The target is small ribosomal subunit protein bS16, from unclassified Deltaproteobacteria.

Target sequence: MATCIRLARCGMRNQPHFRVVVADSRRPVSGKFIEVIGSYNPRSADKKLSINKERFDHWKKNGACLSRTISELITNS

Starting nanobody, numbered sequentially along the chain: DVQLQESGGGLVQAGGSLRLSCAASGSTNNILHMGWWRQAPGKEREFVARIDIIDKARLADSVKGRFTISIDSAENTLALQMNRLKPEDTAVYYCFAKDTRTYWGQGTQVTVSS

The predicted pose of the binder on its target:
């Protein structure tokens, strides 16, 4: 199974919030997620990005790809 | 809160090598990158290196090619391999870790004799 770590939009229409999710990269983005491993709130003053490192490392070791957005958020945080 | 413990500093002759370590404990689950700054006597702190949880490293120009930074995310341990040390590398080396805040270690002395 090809997996990807990416953002999934949630929250109110005028106050977007995101979850950091692991999903099958071959399925539509509207499909079920395998796991939620974090969150991202772009409206916070420090753009709070929260990632469960244990779960992130697990999926990365098992070959999960990272979306460009996730990579940029981690590096530029 | 995050606690950082450095180790591995010491005295070494020019051309030698040292390996610094930094262990992170406490509320470490949101730390996205770690790294090192150093401060020589009479100088301001200067950036040395950082690495994030996707293993992307950035090093200061003055240490590129000589220093290597690595992280074991499972062990929450950071390492700085310092090769071909020069007297100008003499400084107190501070480990840092960052989530929304920046946490600092107490520092470890590295002294490179000519």
């Amino acid at each position: 199974m090809a997996t990807c770590i990416r953002l999934a939009r949630c929250g109110m229409r005028n106050q977007p919030h995101f979850r950091v999710v692991v999903a099958d990269s071959r399925r539509p983005v509207s499909g079920k997620f395998i796991e939620v491993i974090g969150s991202y709130n772009p409206r916070s003053a420090d753009k709070k990005l929260s990632i469960n490192k244990e779960r992130f490392d697990h999926w990365k070791k098992n070959g999960a790809c990272l979306s460009r957005t996730i990579s940029e958020l981690i590096t530029n945080s | 809160d995050v606690q950082l413990q450095e180790s591995g500093g010491g005295l070494v002759q020019a051309g030698g090598s040292l390996r610094l370590s930094c262990a992170a404990s406490g509320s470490t689950n949101n730390i996205l990158h770690m790294g090192w700054w150093r401060q020589a006597p009479g100088k301001e702190r200067e950036f040395v290196a950082r690495i994030d949880i996707i293993d992307k490293a950035r090093l200061a120009d003055s240490v590129k090619g000589r220093f290597t930074i690595s992280i074991d995310s499972a062990e929450n341990t950071l390492a700085l391999q310092m090769n071909r040390l020069k007297p100008e590398d003499t400084a107190v080396y501070y480990c840092f870790a960052k989530d929304t805040r920046t946490y600092w270690g107490q520092g470890t002395q590295v002294t490179v004799s000519s």

Every structure and outcome here is a computed prediction, and nothing rests on measured binding.

Problem: Where does the threonine 28 to leucine variant stand relative to the starting nanobody in predicted binding?

Solution: About level, so the starting nanobody remains the parent, the design on which the next variant is built. Thr28, in CDR1, only grazes the target's Lys53, and leucine does the same. Elsewhere, the binder's Asn30 comes to rest against target Lys47, and its His33 gains a hydrogen bond to the backbone of target Ile74, without a clear net benefit.

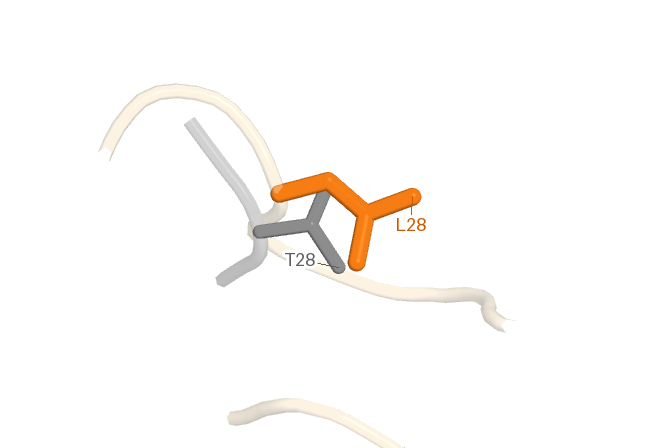
Threonine 28 to leucine, with the old side chain in gray and the new in orange; target residues, blue in these close-ups, are too distant to be drawn here. Dashes in these pictures mark polar contacts in a single prediction; only those that persist from model to model count as bonds in the text.

Problem: After the substitution of aspartate 52 to leucine, does predicted binding go down?

Solution: Yes, a long way, and the parent stays. Asp52, in CDR2, lies against the target's Ile74 and hydrogen bonds to Thr75, both in a helix. With leucine, the nanobody cannot be placed reliably on the target. Leucine might seem a natural neighbor for Ile74, but its side chain cannot hydrogen bond, which may be part of the cost.

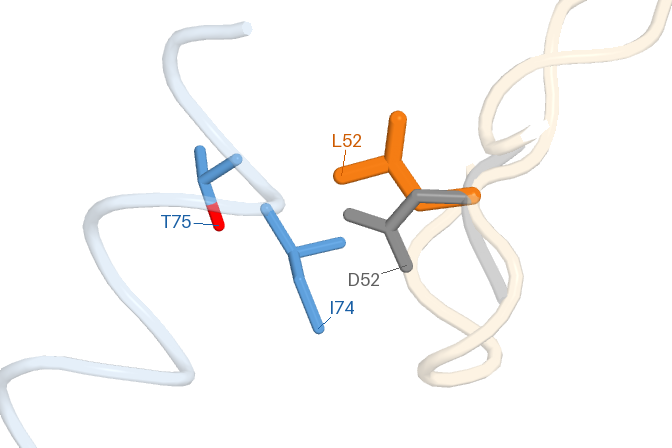
Aspartate 52 to leucine, with target Ile74 and Thr75.

Problem: Which direction does predicted binding move with asparagine 30 to arginine?

Solution: Upward, and this variant becomes the parent. Asn30, in CDR1, hydrogen bonds to Ser50 on a target strand, and arginine keeps that bond. The longer side chain offers more reach and more surface to lay along the strand, but the shared hydrogen bond does not by itself explain the gain.

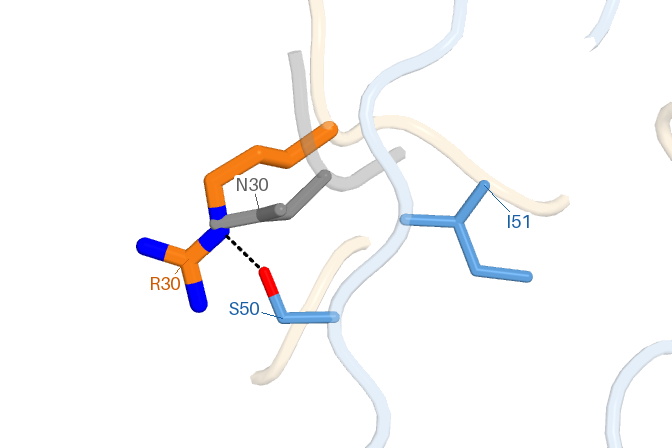
Asparagine 30 to arginine, with target Ser50 and Ile51.

Problem: Is threonine 100 to glycine positive, negative or null for predicted affinity?

Solution: Positive, most likely, and Gly100 is carried forward alongside Arg30. In the parent, Thr100 of CDR3 just brushes the target's Leu49, while glycine lightly touches Asp46 and Lys47 in the adjoining target loop. Such faint contacts explain little. Removing a branched side chain and freeing the backbone may help CDR3 settle beside that loop.

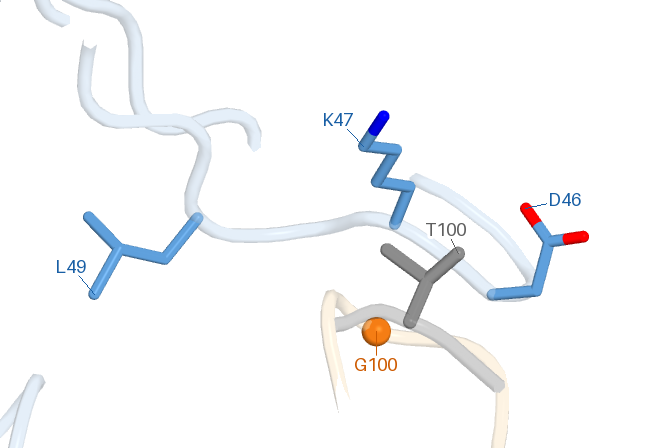
Threonine 100 to glycine, with target Asp46, Lys47 and Leu49.

Problem: How does the aspartate 52 to asparagine variant compare with the parent in modelled binding?

Solution: It falls far behind and is set aside. The parent's Asp52 touches target Ile74 and hydrogen bonds to Thr75, whereas the variant yields no trustworthy binding arrangement. Asparagine is nearly the same size and can still hydrogen bond, but it replaces a charged carboxylate with a neutral amide. Taken with the leucine result, this suggests that the carboxylate itself matters.

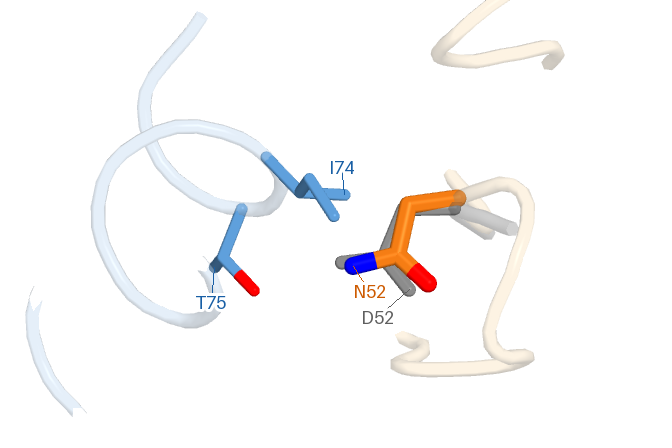
Aspartate 52 to asparagine, with the variant laid onto the parent's pose and target Ile74 and Thr75 drawn.

Problem: Does lysine 98 to glutamine lower predicted binding?

Solution: No, it stays about level, and the parent is unchanged. Lys98, in CDR3, rests against Ser77 at the end of the target chain, and glutamine makes no lasting contact with the target. Neither that touch nor the positive charge appears to contribute much.

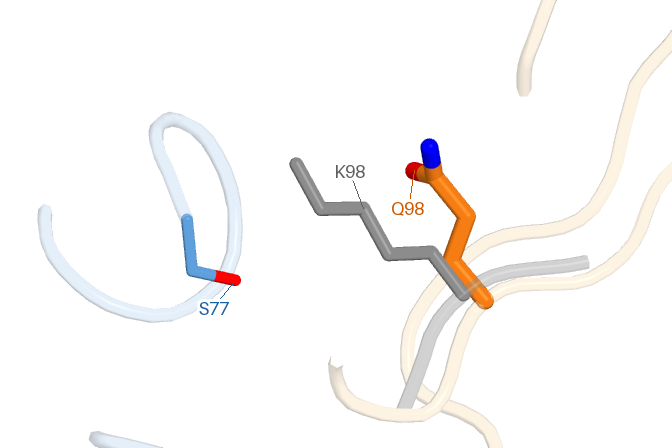
Lysine 98 to glutamine, with target Ser77.

Problem: Which way does modelled binding move with aspartate 99 to threonine?

Solution: Downward, so Asp99 is kept. This CDR3 residue lies against the target's Lys47 and forms a salt bridge with it. Threonine, being uncharged, loses that pairing and only skims target Leu49. The binder's Arg30 also loses its contact with target Ile51. The missing salt bridge is a plausible cause, though it is not the only change at the interface.

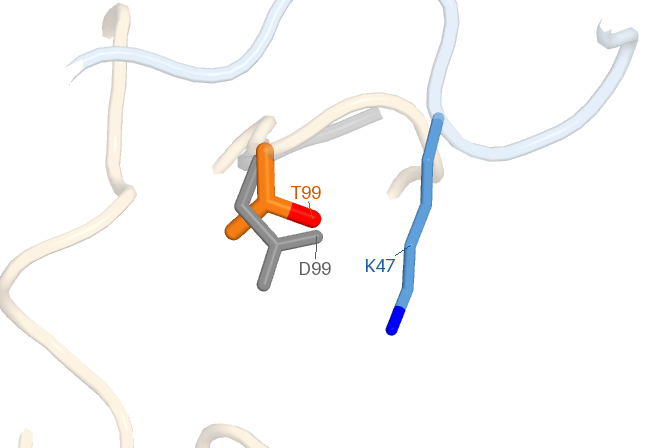
Aspartate 99 to threonine, with target Lys47.

Problem: Would you rate isoleucine 53 to tryptophan as positive, negative or null for predicted affinity?

Solution: Strongly negative, most likely, and the parent stands. The binder's Ile53, in CDR2, nestles against the target's Lys53, Phe56 and Ile74, a largely nonpolar patch of helical surface. With tryptophan, no dependable placement of the nanobody emerges. The large, rigid indole is probably too bulky for a space that isoleucine fills well.

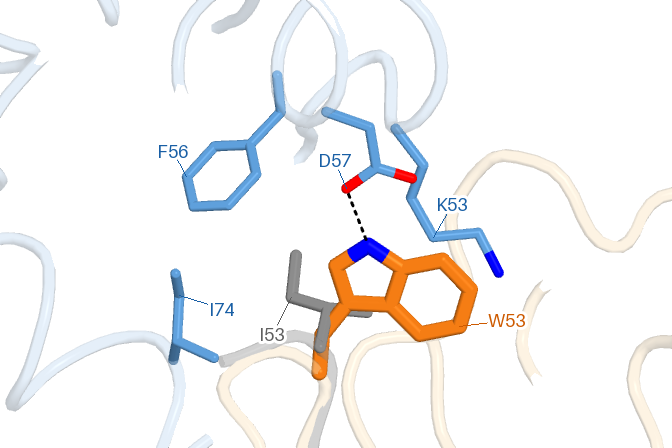
Isoleucine 53 to tryptophan, with target Lys53, Phe56, Asp57 and Ile74.

Problem: Where does the leucine 32 to valine variant stand against the parent in predicted binding?

Solution: Far behind, so it is not adopted. Leu32, in CDR1, sits against Leu49 and Ile51, nonpolar side chains on the target strand. Valine loses both and makes only glancing contact with target Ile74 and Ser77. It is still hydrophobic, but it is shorter and branches nearer the backbone, so it probably lacks the reach to fill this site.

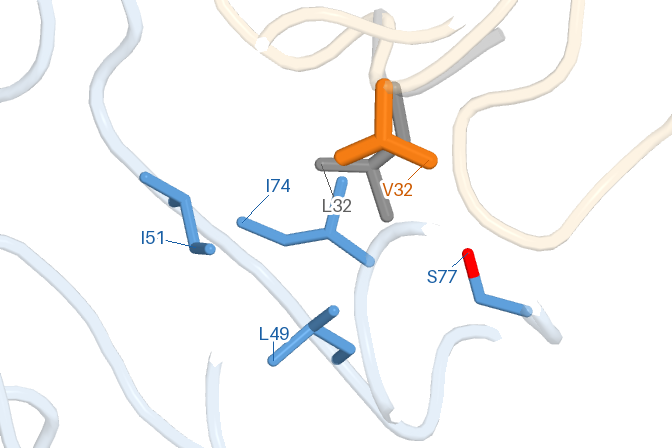
Leucine 32 to valine, with target Leu49, Ile51, Ile74 and Ser77.

Problem: After arginine 101 to asparagine, does modelled binding go down?

Solution: No, it holds roughly level, and the parent keeps its place. Arg101, in CDR3, touches the target's Asp46 and forms a salt bridge with it, while asparagine has no consistent target partner. A salt bridge open to water can be worth little, because both charges are well solvated when apart, and that may be the case here.

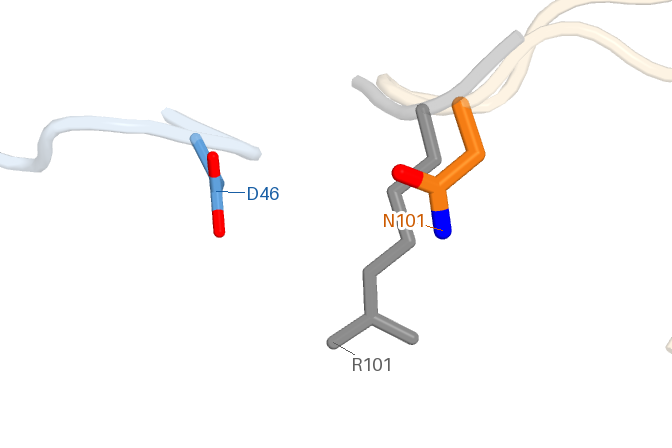
Arginine 101 to asparagine, with target Asp46.

Problem: In which direction does leucine 32 to asparagine shift predicted binding?

Solution: Steeply downward, and Leu32 stays. Leucine's close fit against target Leu49 and Ile51 gives way to faint touches on Leu49, Ile74 and Ser77. Asparagine branches at the same point as leucine, but its polar amide is a poor partner for hydrocarbon side chains. A similar outline seems insufficient without nonpolar character.

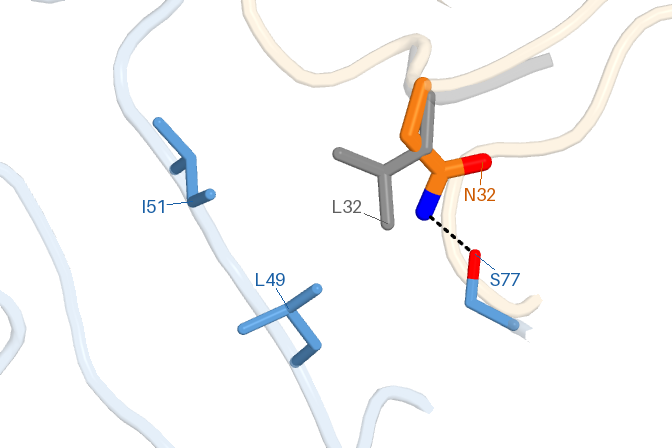
Leucine 32 to asparagine, with target Leu49, Ile51 and Ser77.

Problem: Is leucine 32 to lysine positive, negative or null for computed affinity?

Solution: Very negative, most likely, so the parent is retained. Lysine keeps contact with target Leu49, hydrogen bonds to its backbone and reaches Ser77, but gives up Ile51. Elsewhere, binder Ser73 gains a backbone hydrogen bond to target Lys53, and binder Arg101 meets target Lys47. These additions do not compensate. Valine, asparagine and lysine all lose Ile51, which suggests that the site needs a nonpolar side chain able to span it and Leu49.

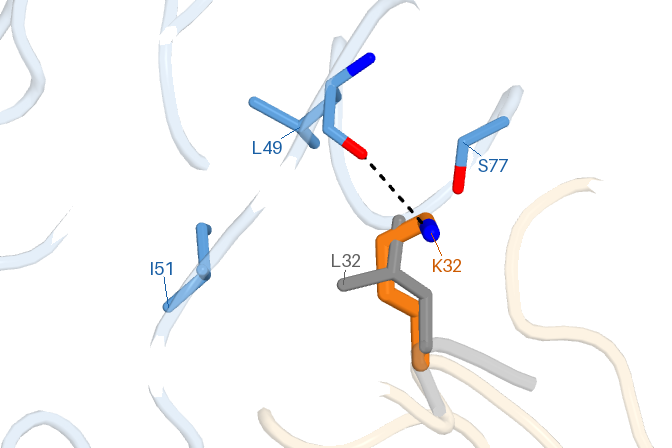
Leucine 32 to lysine, with target Leu49, Ile51 and Ser77.

Problem: How does the isoleucine 53 to leucine variant stand relative to the parent in computed binding?

Solution: About level, and Ile53 remains. Leucine preserves the contacts with target Lys53, Phe56 and Ile74, and adds Ile51 and a backbone hydrogen bond to Lys60. Binder Ser73 gains a backbone hydrogen bond to target Lys53 and binder Arg101 touches Lys47, while binder Leu32 loses Ile51. Leu53 may be covering Ile51 in its place. Set beside tryptophan, the result suggests that this position tolerates a new shape at the same size.

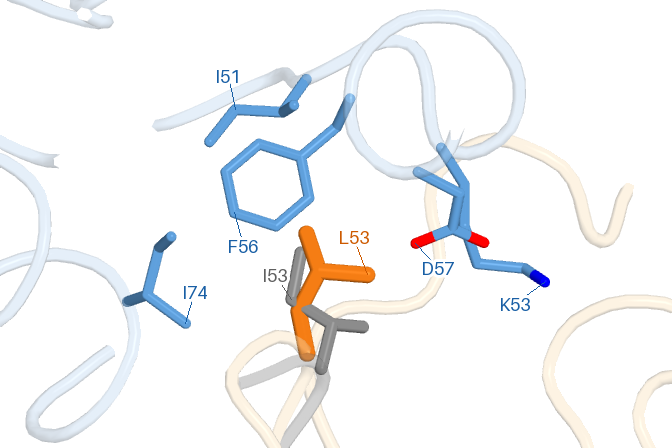
Isoleucine 53 to leucine, with target Ile51, Lys53, Phe56, Asp57 and Ile74.

Problem: Does predicted binding drop after aspartate 99 to valine?

Solution: Yes, it drops, and the parent stays. The aspartate's contact and salt bridge with target Lys47 disappear, and valine finds no stable partner instead. Threonine and valine, one polar and one not, both give a predicted loss. That points to the missing negative charge, although their shared branching next to the backbone could also disturb CDR3.

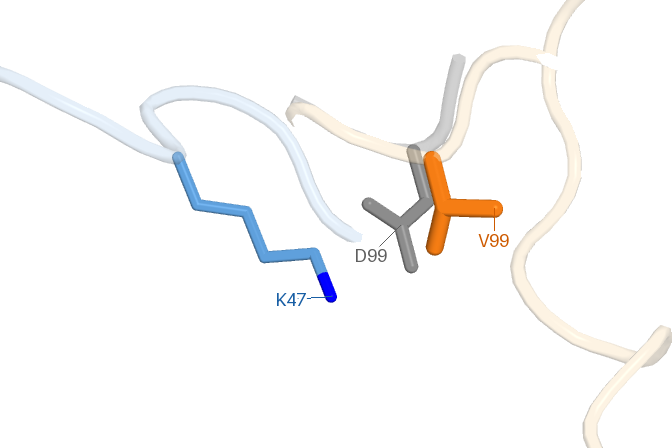
Aspartate 99 to valine, with target Lys47.

Problem: Which direction does computed binding take with asparagine 29 to lysine?

Solution: Downward, so Asn29 is kept. This CDR1 residue hydrogen bonds to target Asn52 and to the backbone of Lys53 and Glu54, and it lies against Glu54, where a loop enters a helix. Lysine retains only a backbone-to-backbone hydrogen bond with Lys53, and forms no salt bridge with Glu54. A short amide, able both to donate and to accept hydrogen bonds, seems better matched to this spot than a long amine.

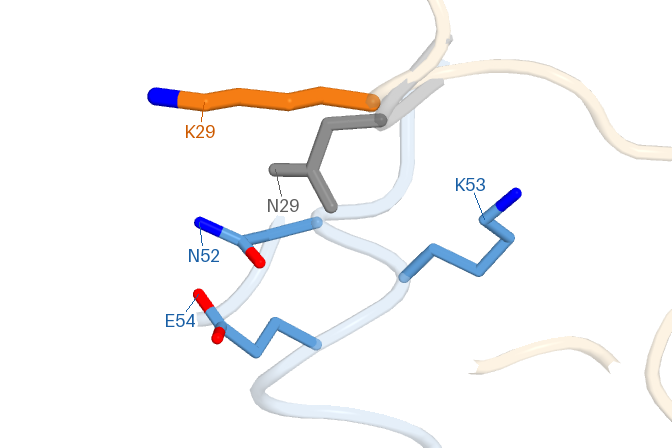
Asparagine 29 to lysine, with target Asn52, Lys53 and Glu54.

Problem: How would you rate methionine 34 to arginine for predicted affinity: positive, negative or null?

Solution: Positive, most likely, and the variant becomes the parent, carrying Arg30, Gly100 and now Arg34. Neither methionine nor arginine at this CDR1 position makes sustained contact with the target, and the binder's framework residue Asn76 loses its hydrogen bond to target Lys53. The contacts do not explain the gain. An indirect effect on the shape of CDR1 is possible.

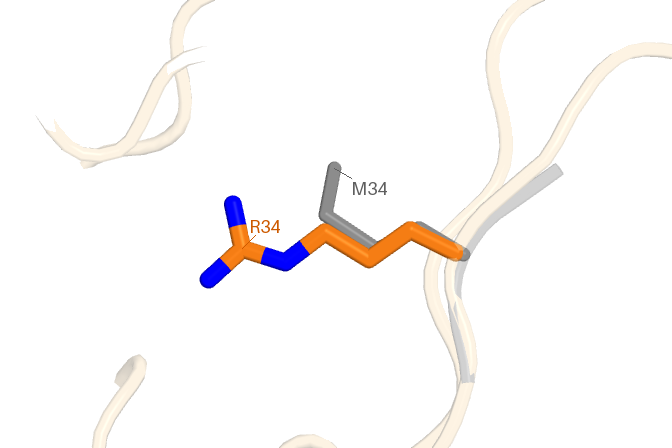
Methionine 34 to arginine, with no target residue near enough to be drawn.

Problem: Where does the asparagine 29 to tyrosine variant stand against the parent in modelled binding?

Solution: Far behind, and it is not carried forward. Like lysine, tyrosine keeps only the backbone-to-backbone hydrogen bond with target Lys53, losing asparagine's other links to Asn52, Lys53 and Glu54. The neighboring binder residue, Arg30, also comes away from target Ile51 and Asn52. The bulky ring may displace this stretch of CDR1, which would account for a larger loss than with lysine.

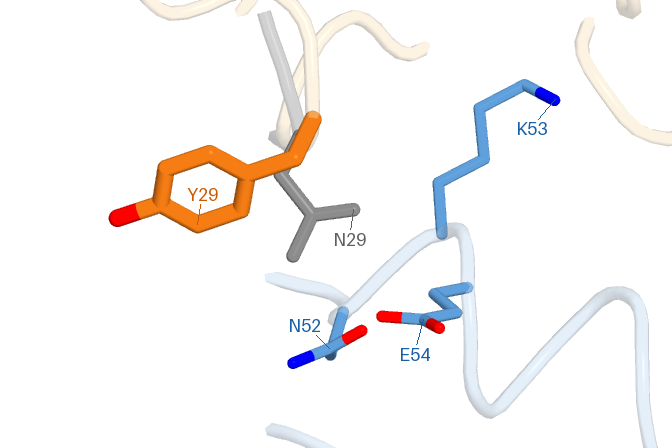
Asparagine 29 to tyrosine, with target Asn52, Lys53 and Glu54.

Problem: After arginine 58 to glutamate, does predicted binding go down?

Solution: No, it stays about level, and the parent is unchanged. Neither side chain at this CDR2 position engages the target consistently, which probably explains why reversing the charge matters so little. The binder's His33 gains a hydrogen bond to the backbone of target Thr75, with no evident benefit.

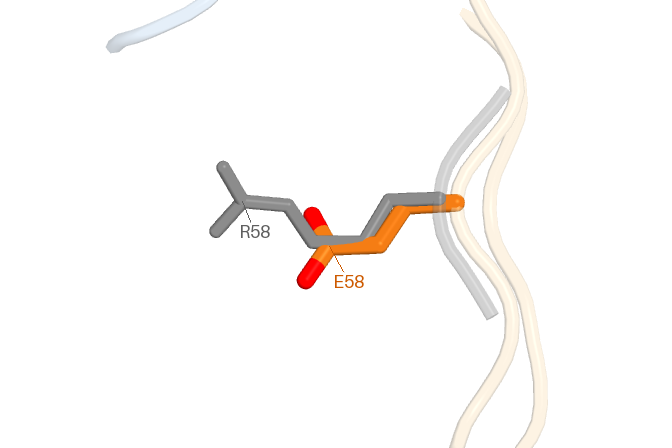
Arginine 58 to glutamate, with no target residue near enough to be drawn.

The best design overall combines asparagine 30 to arginine, methionine 34 to arginine and threonine 100 to glycine. It is predicted to bind far better than the starting nanobody, though its modelled interface is only moderately certain.

Final sequence: DVQLQESGGGLVQAGGSLRLSCAASGSTNRILHRGWWRQAPGKEREFVARIDIIDKARLADSVKGRFTISIDSAENTLALQMNRLKPEDTAVYYCFAKDGRTYWGQGTQVTVSS

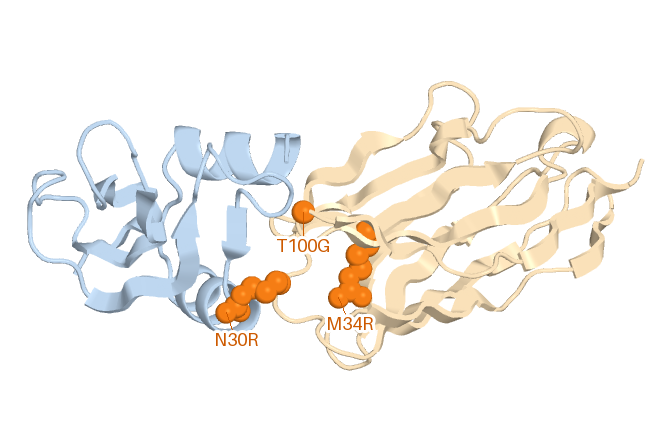
The whole final complex, with the target in pale blue, the binder in pale orange and the side chains that differ from the start as orange spheres.

Against this target, the predictions favor closely fitted nonpolar side chains flanked by specific polar ones. Binder position 32 is best served by leucine against target Leu49 and Ile51, and position 53 by isoleucine or leucine against target Phe56 and Ile74. The binder's Ile54 extends that patch to target Leu66 and Ser71, while its His33 and Arg50 hydrogen bond to the target backbone, though none of these was varied.

Among the binder's polar positions, the predictions favor asparagine at 29 for target Asn52, Lys53 and Glu54, arginine at 30 along Ser50 to Asn52, aspartate at 52 for Thr75, and aspartate at 99 for Lys47. Glycine at 100 and arginine at 34 also help in the models, for reasons that remain uncertain. Positions 28, 58, 98 and 101 tolerate the substitutions tried, even where a salt bridge is lost.

The changes to avoid, on these predictions, are a shorter, polar or charged side chain at 32, a large ring at 53, a long or bulky replacement at 29, and removal of the carboxylate at 52 or 99.